# Binder substitutions against an RsmB/NOP-type methyltransferase

The target is a SAM-dependent MTase RsmB/NOP-type domain-containing protein from a marine sediment metagenome, possibly just one domain of it.

Target sequence: MLKSGLLSLKSGGKLLYCTCSIAPEENELVVNEILKKMENYSIIEIFKDFGVPGLNNVFGIDLIEDLKLSQRLYPHIHDTIGFYFCLIKKLN

Starting minibinder: NEEEEAALAKHLTLVMNVSDSQIPRAISLYMRASRVLESPDATVEQVDELMDEFARIAEKDGDVRVVPTFRAPADPKVRRRYARRIRALNARAQ

Here is the predicted structure of the unmutated complex.
């Protein structure tokens, strides 16, 4: 789903990836596995003071550094269920 | 793990070719939809309203496409309506 969505973007187009999970296996690890194989894409900032930065190291493994630009919402901080948001731009 | 991947697919929404002005709206809608659709009190009217809002995001700014996937509601009548609406939205996103 994510890979085909990224391939379908117009040049300069953006994809918003949304989950209602705080598990890195559903979030940062998914994005990392796809984008480490695809060079024409960049993770970009959503906006200031939104959530907490995403993880760029999981289980001792370094991920794409710009995953810290993705955002997490936690129940205690934001009075929500947990959420994850990642914004990805197609460069050319 | 196939079972975990199936659970992941139930919780994911993609908004492709989203404009900067629509990002806050899409995030707000996703969060509201997640809260409403997981409630045991969700109604057919609430499902219809949420799906109409997702459709409007997809139609308002040209190239925008939305592929919403949520856990199905617990109430069988609401679940049936949700499944119909989600299939229609996902078919348009191809």
């Amino acid at each position: 789903m994510l890979k085909s969505g990224l391939l379908s973007l117009k040049s300069g187009g953006k994809l918003l990836y949304c989950t209602c999970s705080i598990a890195p296996e559903e979030n940062e690890l998914v994005v990392n596995e796809i984008l480490k194989k695809m060079e024409n894409y960049s993770i970009i900032e959503i906006f200031k003071d939104f959530g907490v930065p995403g993880l760029n190291n999981v289980f001792g493994i370094d991920l794409i550094e710009d995953l810290k630009l993705s955002q997490r919402l936690y129940p205690h901080i934001h009075d929500t269920i947990g959420f994850y948001f990642c914004l990805i731009k197609k460069l050319n | 793990n196939e079972e975990e991947e199936a659970a992941l697919a139930k919780h994911l929404t993609l908004v492709m070719n989203v404009s900067d002005s629509q990002i806050p709206r899409a995030i707000s809608l996703y969060m509201r939809a997640s809260r409403v659709l997981e409630s045991p009190d969700a109604t057919v009217e609430q499902v219809d309203e949420l799906m109409d809002e997702f459709a409007r995001i997809a139609e308002k700014d040209g190239d925008v496409r939305v592929v919403p996937t949520f856990r199905a509601p617990a109430d069988p009548k609401v679940r049936r309506r949700y499944a119909r609406r989600i299939r229609a939205l996902n078919a348009r996103a191809q």

All structures and binding effects here are computed, and none has been tested experimentally.

## The second helix and first strand

Q: I23, in the binder's second helix, rests against target L87. Would I23->R change predicted binding relative to the starting design?

A: Yes, it is predicted to be far weaker, so the start remains the best design so far. R23 still reaches L87 but brings a positive charge near target K14, which probably repels it. The binder's first strand also slips along the target.

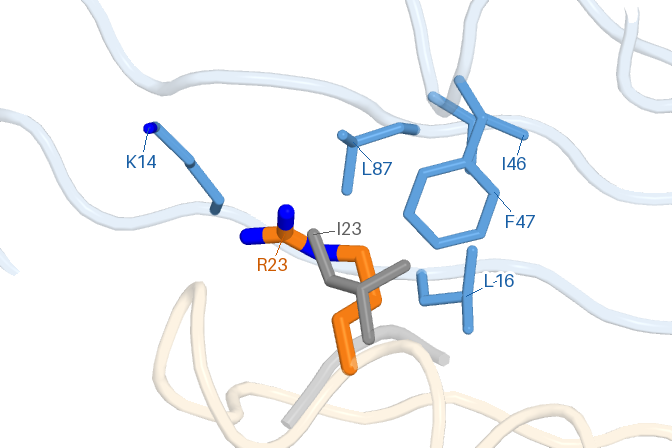
I23->R near target K14 and L87, with the old side chain gray, the new one orange and target residues blue. These views use one predicted model apiece and draw its polar contacts as dashes; the discussion ignores those that don't recur across predictions.

Q: First-strand L14 touches target M1, L2 and Y17, while helical I27 meets target F47, F50 and F85. Does L14->I + I27->V favour or disfavour modelled binding?

A: Neither, it seems, and the pair is not kept. Both residues retain their partners, and I14 adds target L15. These nonpolar patches appear to tolerate modest changes of shape.

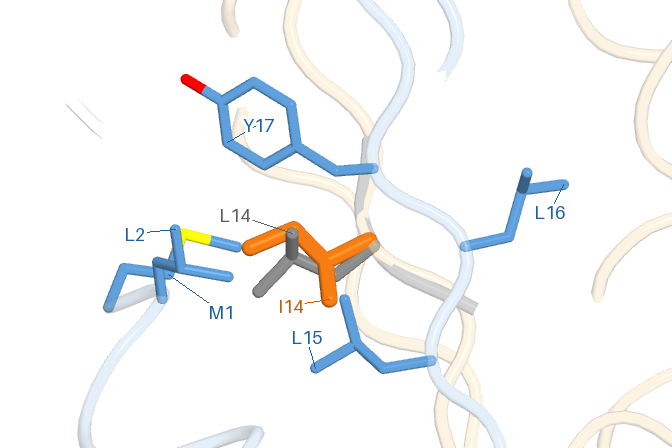
L14->I beside target M1, L2, L15 and Y17.

Q: Binder L12 lies on target Y17, and binder M31 on target L73, F83 and F85. Is predicted binding lost with L12->F + M31->F?

A: Yes, it declines, and both are dropped. F31 keeps the same neighbours, but F12 leaves Y17 and only grazes target C18, T19 and C20 as the strand pairing shifts. Either rigid ring could be responsible.

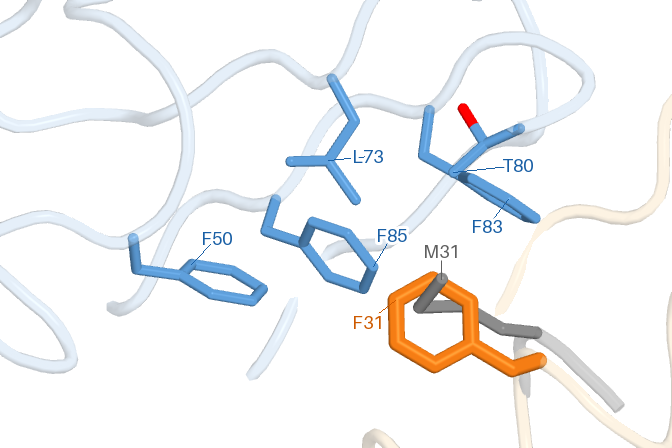
M31->F among target L73, F83 and F85.

## The middle of the second helix

Q: Binder A26 just brushes target L16. Binder Y30 contacts target C18, T19, C20, F83 and F85 and hydrogen-bonds to the C20 backbone. Would A26->L + Y30->I alter predicted binding?

A: Yes, it weakens, so neither is retained. L26 now presses against L16, but I30 reaches only C18. Losing the ring and hydroxyl is the likelier cause, though this pair cannot establish that.

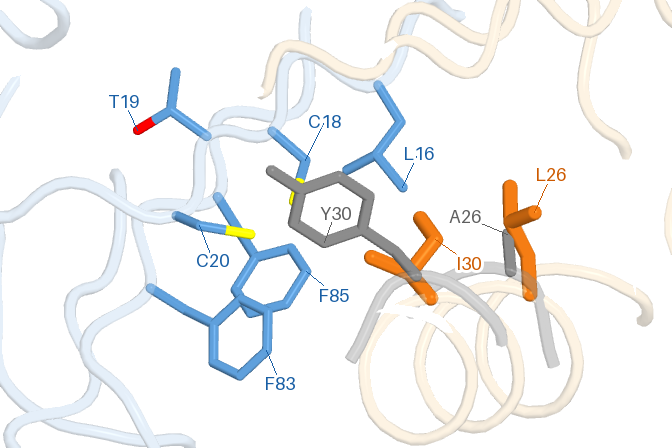
A26->L + Y30->I near target L16, C18, C20, F83 and F85.

Q: Does Y30->Q alone, replacing the tyrosine that spans target C18 to C20, F83 and F85, favour or disfavour computed binding?

A: It disfavours it, and tyrosine stays. Q30 touches C18 and F85 but lacks the hydrogen bond to C20, and the binder shifts position. Glutamine probably cannot supply a ring's broad surface.

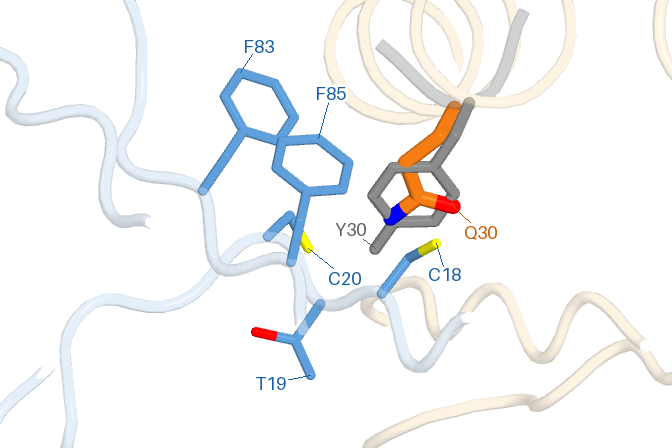
Y30->Q beside target C18, C20, F83 and F85.

## The loop before the second strand

Q: Binder D63 forms a salt bridge with target K10. Is modelled binding lost with D63->G?

A: No, it is preserved, though without a gain the substitution is not adopted. G63 makes no lasting target contact, suggesting that the salt bridge contributes little.

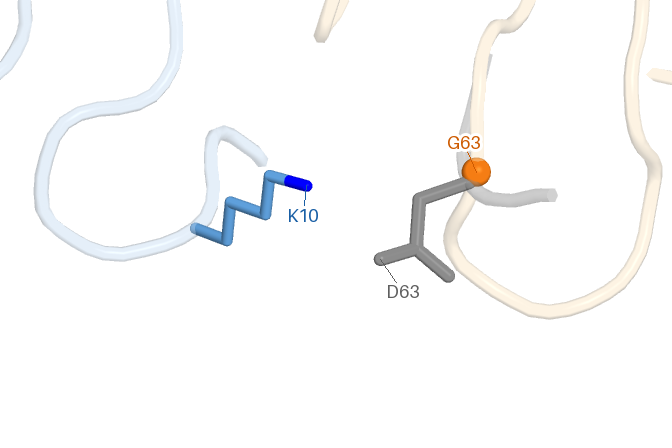
D63->G near target K10.

Q: Would D63->E, lengthening the acid that pairs with target K10, change expected binding?

A: Yes, it is expected to weaken, so aspartate remains. E63 has no stable target partner, the binder moves, and its first strand loses contacts. Since glycine also gave up the salt bridge, that loss alone cannot explain the decline.

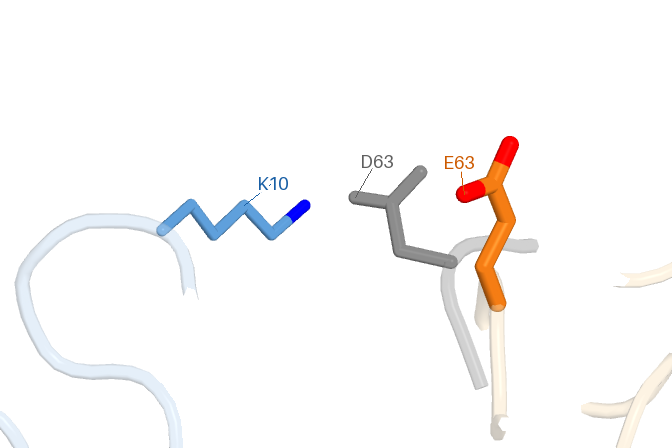
D63->E near target K10.

## The early turns of the second helix

Q: Binder I27 sits against target F47, F50 and F85. Does I27->M favour or disfavour predicted binding?

A: Neither, apparently, and I27 is retained. M27 keeps F50 and F85 and trades F47 for target I46. Together with the valine design, this suggests room for several nonpolar shapes.

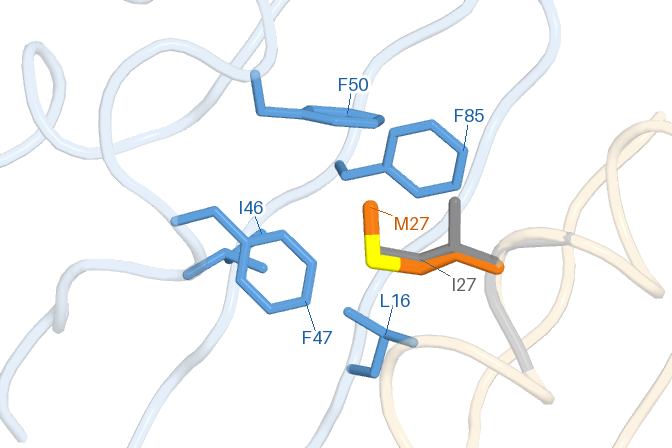
I27->M among target I46, F47, F50 and F85.

Q: Is computed binding lost with I23->P, at the binder's contact with target L87?

A: Yes, it falls steeply, and proline is discarded. P23 still touches L87, while the first strand slips as it did with arginine. Proline lacks a backbone NH and, next to binder P24, may distort the helix. Merely reaching L87 seems insufficient.

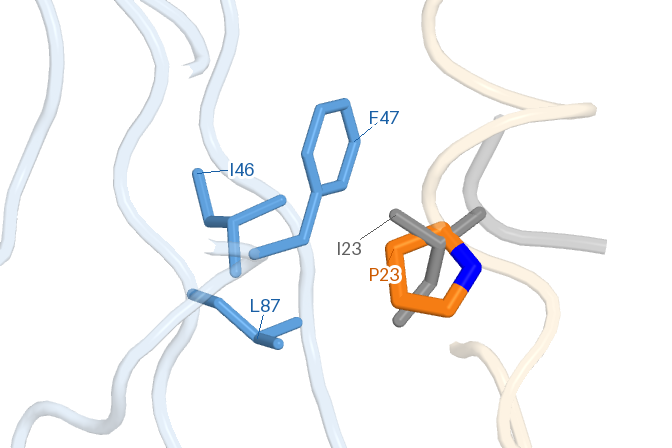
I23->P near target I46, F47 and L87.

## The first helix and first strand

Q: L8, in the binder's first helix, makes only glancing contact with target E26. Would L8->N change modelled binding?

A: Yes, it weakens, and leucine stays. N8 has no consistent target contact, and the first strand shifts. The faint original contact hardly explains this. Asparagine, a poor helix former, may unsettle the binder itself.

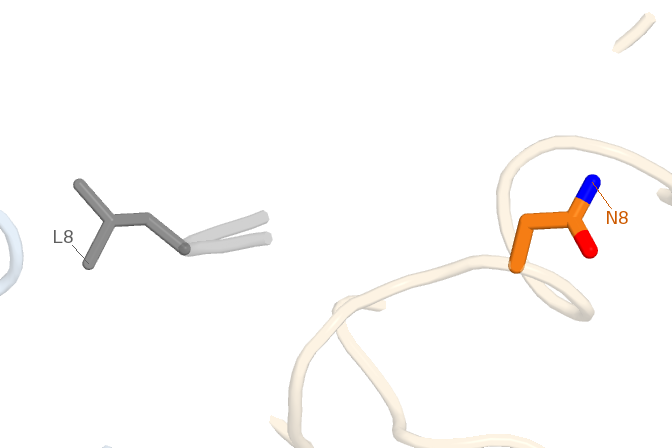
L8->N with the old binder laid onto the new pose and no target residue close enough to draw.

Q: Binder M16 nestles against target G5, L9 and L15. Does M16->I favour or disfavour predicted binding?

A: Neither, it seems, so the best design so far is unchanged. I16 keeps all these partners, plausibly because isoleucine is similarly nonpolar and well suited to a strand.

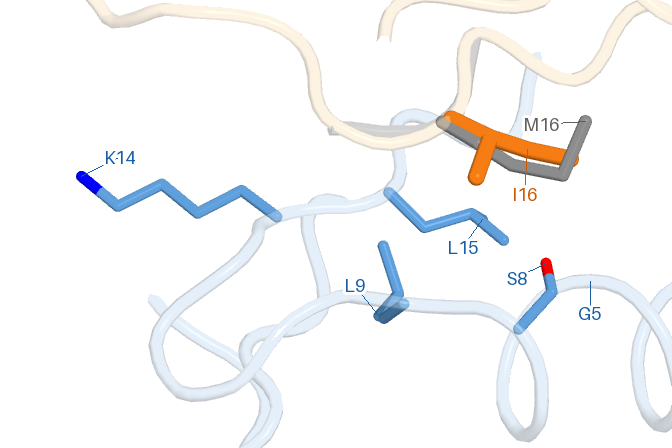
M16->I beside target G5, L9 and L15.

Q: Next to M16, which touches target G5, L9 and L15, binder N17 contacts target L9 and K10 and hydrogen-bonds to the K10 and K14 backbones. Is expected binding lost with M16->L + N17->V?

A: Yes, it declines, and the pair is set aside. Binder L16 gives up methionine's packing and makes a backbone hydrogen bond with target L16, while V17 keeps only L9. Valine has no side-chain amide to bond with K10, but either substitution could contribute.

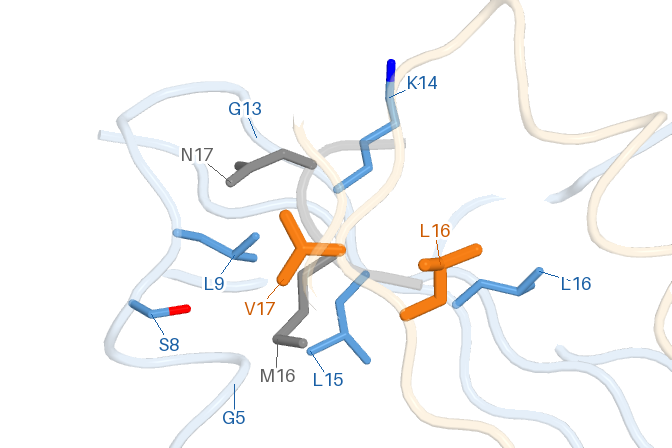
M16->L + N17->V near target G5, L9, K14, L15 and L16.

Q: Binder L12 touches target Y17, and binder V18 both rests on target K14 and pairs with its backbone. Would L12->Y + V18->D alter predicted binding?

A: Yes, it weakens, so both are left behind. The binder repositions, with Y12 meeting target F47 and F50 and hydrogen-bonding to the F50 backbone. D18 finds no lasting partner despite a charge opposite to K14's. Disrupted strand pairing is a plausible cause, but cannot be assigned to either substitution.

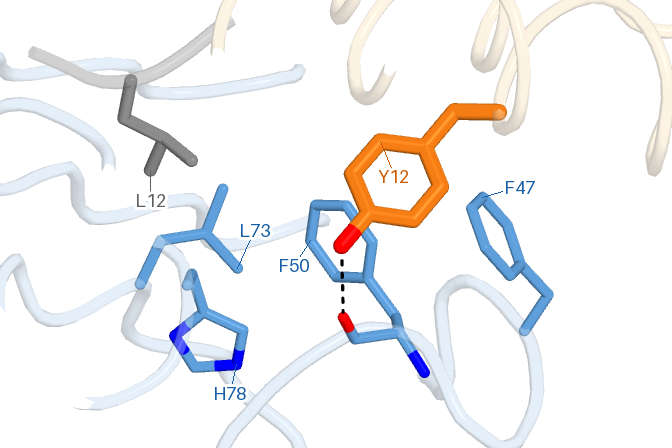
L12->Y near target F47 and F50, with the old binder laid onto the new pose.

## The second helix and second strand

Q: Binder Y30 covers target C18 to C20, F83 and F85 and hydrogen-bonds to C20. Does Y30->R favour or disfavour modelled binding?

A: It disfavours it, and Y30 stays. Like glutamine, arginine retains only C18 and F85, and the binder shifts. Every replacement tried loses F83 and the C20 hydrogen bond, suggesting that tyrosine's shape and hydroxyl suit this site.

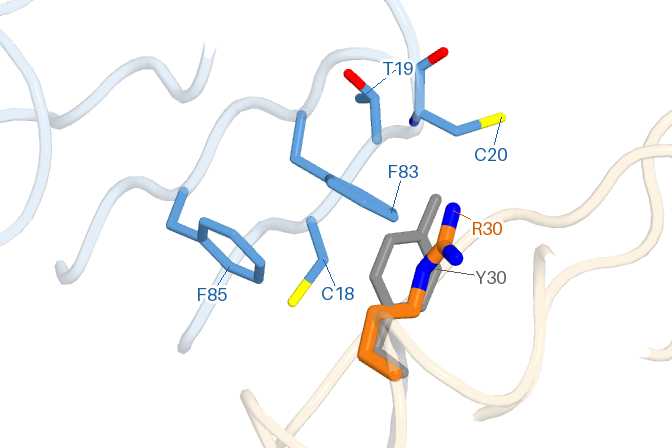
Y30->R beside target C18, C20, F83 and F85.

Q: Helical R35 has no regular target contact, and V67, in the binder's second strand, touches target M1. Is predicted binding lost with R35->E + V67->I?

A: No, it is gained, and this becomes the best design so far. E35 settles against target I81. I67 touches target M1 and L15 and forms backbone hydrogen bonds with target L16 and C18, which originally paired with the first strand. Second-strand pairing may explain the gain, but neither substitution is isolated.

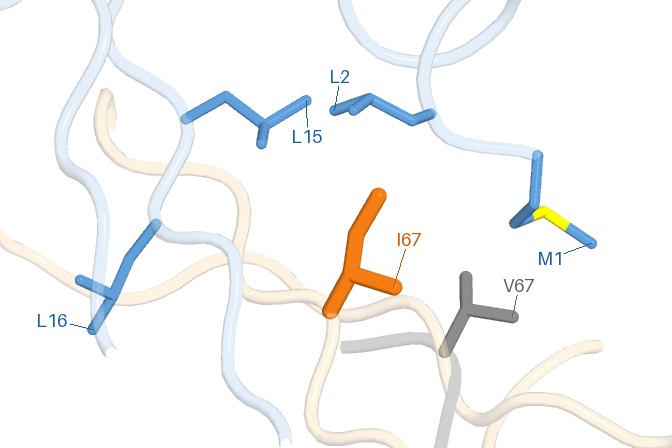
V67->I near target M1, L2, L15 and L16, with the old binder laid onto the new pose.

Q: With E35 and I67 in place, binder P68 only skims target C18. Would P68->M change computed binding relative to the best design so far?

A: Yes, it strengthens, and the substitution is kept. M68 lies against C18, binder E35 gains a hydrogen bond to the target I81 backbone, and binder E38 now touches I81. Methionine offers nonpolar reach, and removing proline probably lets the strand pair more regularly.

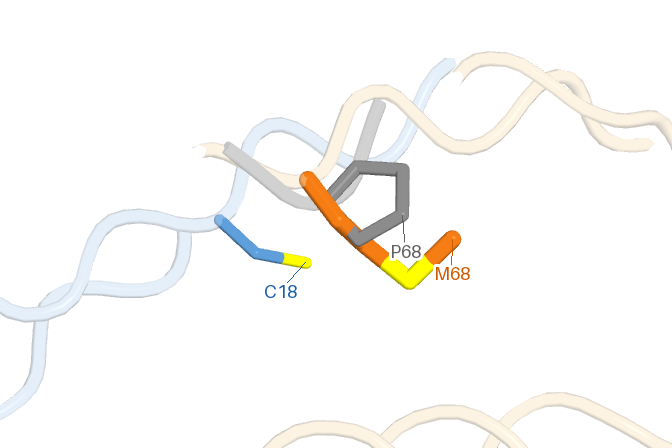
P68->M beside target C18.

## What the target wants

The best design overall carries R35->E + V67->I + P68->M. It is predicted to bind far better than the start, with a confidently modelled interface.

Final sequence: NEEEEAALAKHLTLVMNVSDSQIPRAISLYMRASEVLESPDATVEQVDELMDEFARIAEKDGDVRVIMTFRAPADPKVRRRYARRIRALNARAQ

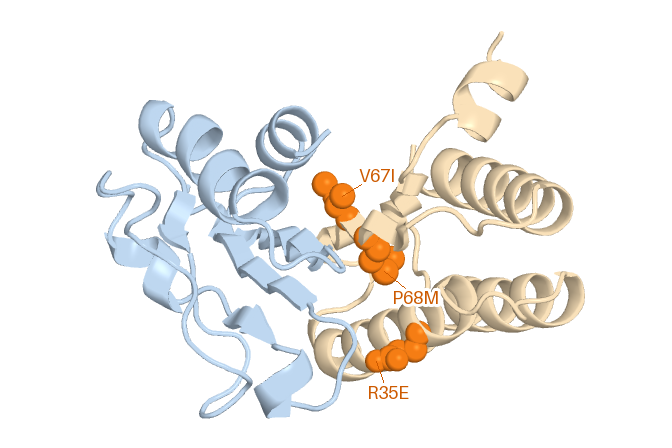
The whole final complex, with the target pale blue, the binder pale orange and side chains that differ from the start as orange spheres.

The predictions favour a binder strand paired with the target backbone at K14, L16 and C18. In the final design, binder residues 63 to 69 take this role from the first strand. Nonpolar side chains suit this stretch, with I67 against target M1, L2, L15 and Y17, and methionine in place of proline at 68.

They also favour a helix covering the target's hydrophobic face. Binder position 23 does best with isoleucine against L87, and position 30 with tyrosine against F83 and F85, hydrogen-bonded to the C20 backbone. Position 27 accepts isoleucine, valine or methionine near target F50 and F85, while M31 covers target L73, F83 and F85. At the edges, binder D20 pairs with target K14 and binder E35 meets target I81, though neither was tested alone.

The models argue most strongly against arginine or proline at binder position 23. They also disfavour glutamine or arginine at 30, asparagine at 8 and glutamate at 63. Aromatic rings at 12 fared worse too, but were tried only alongside other substitutions.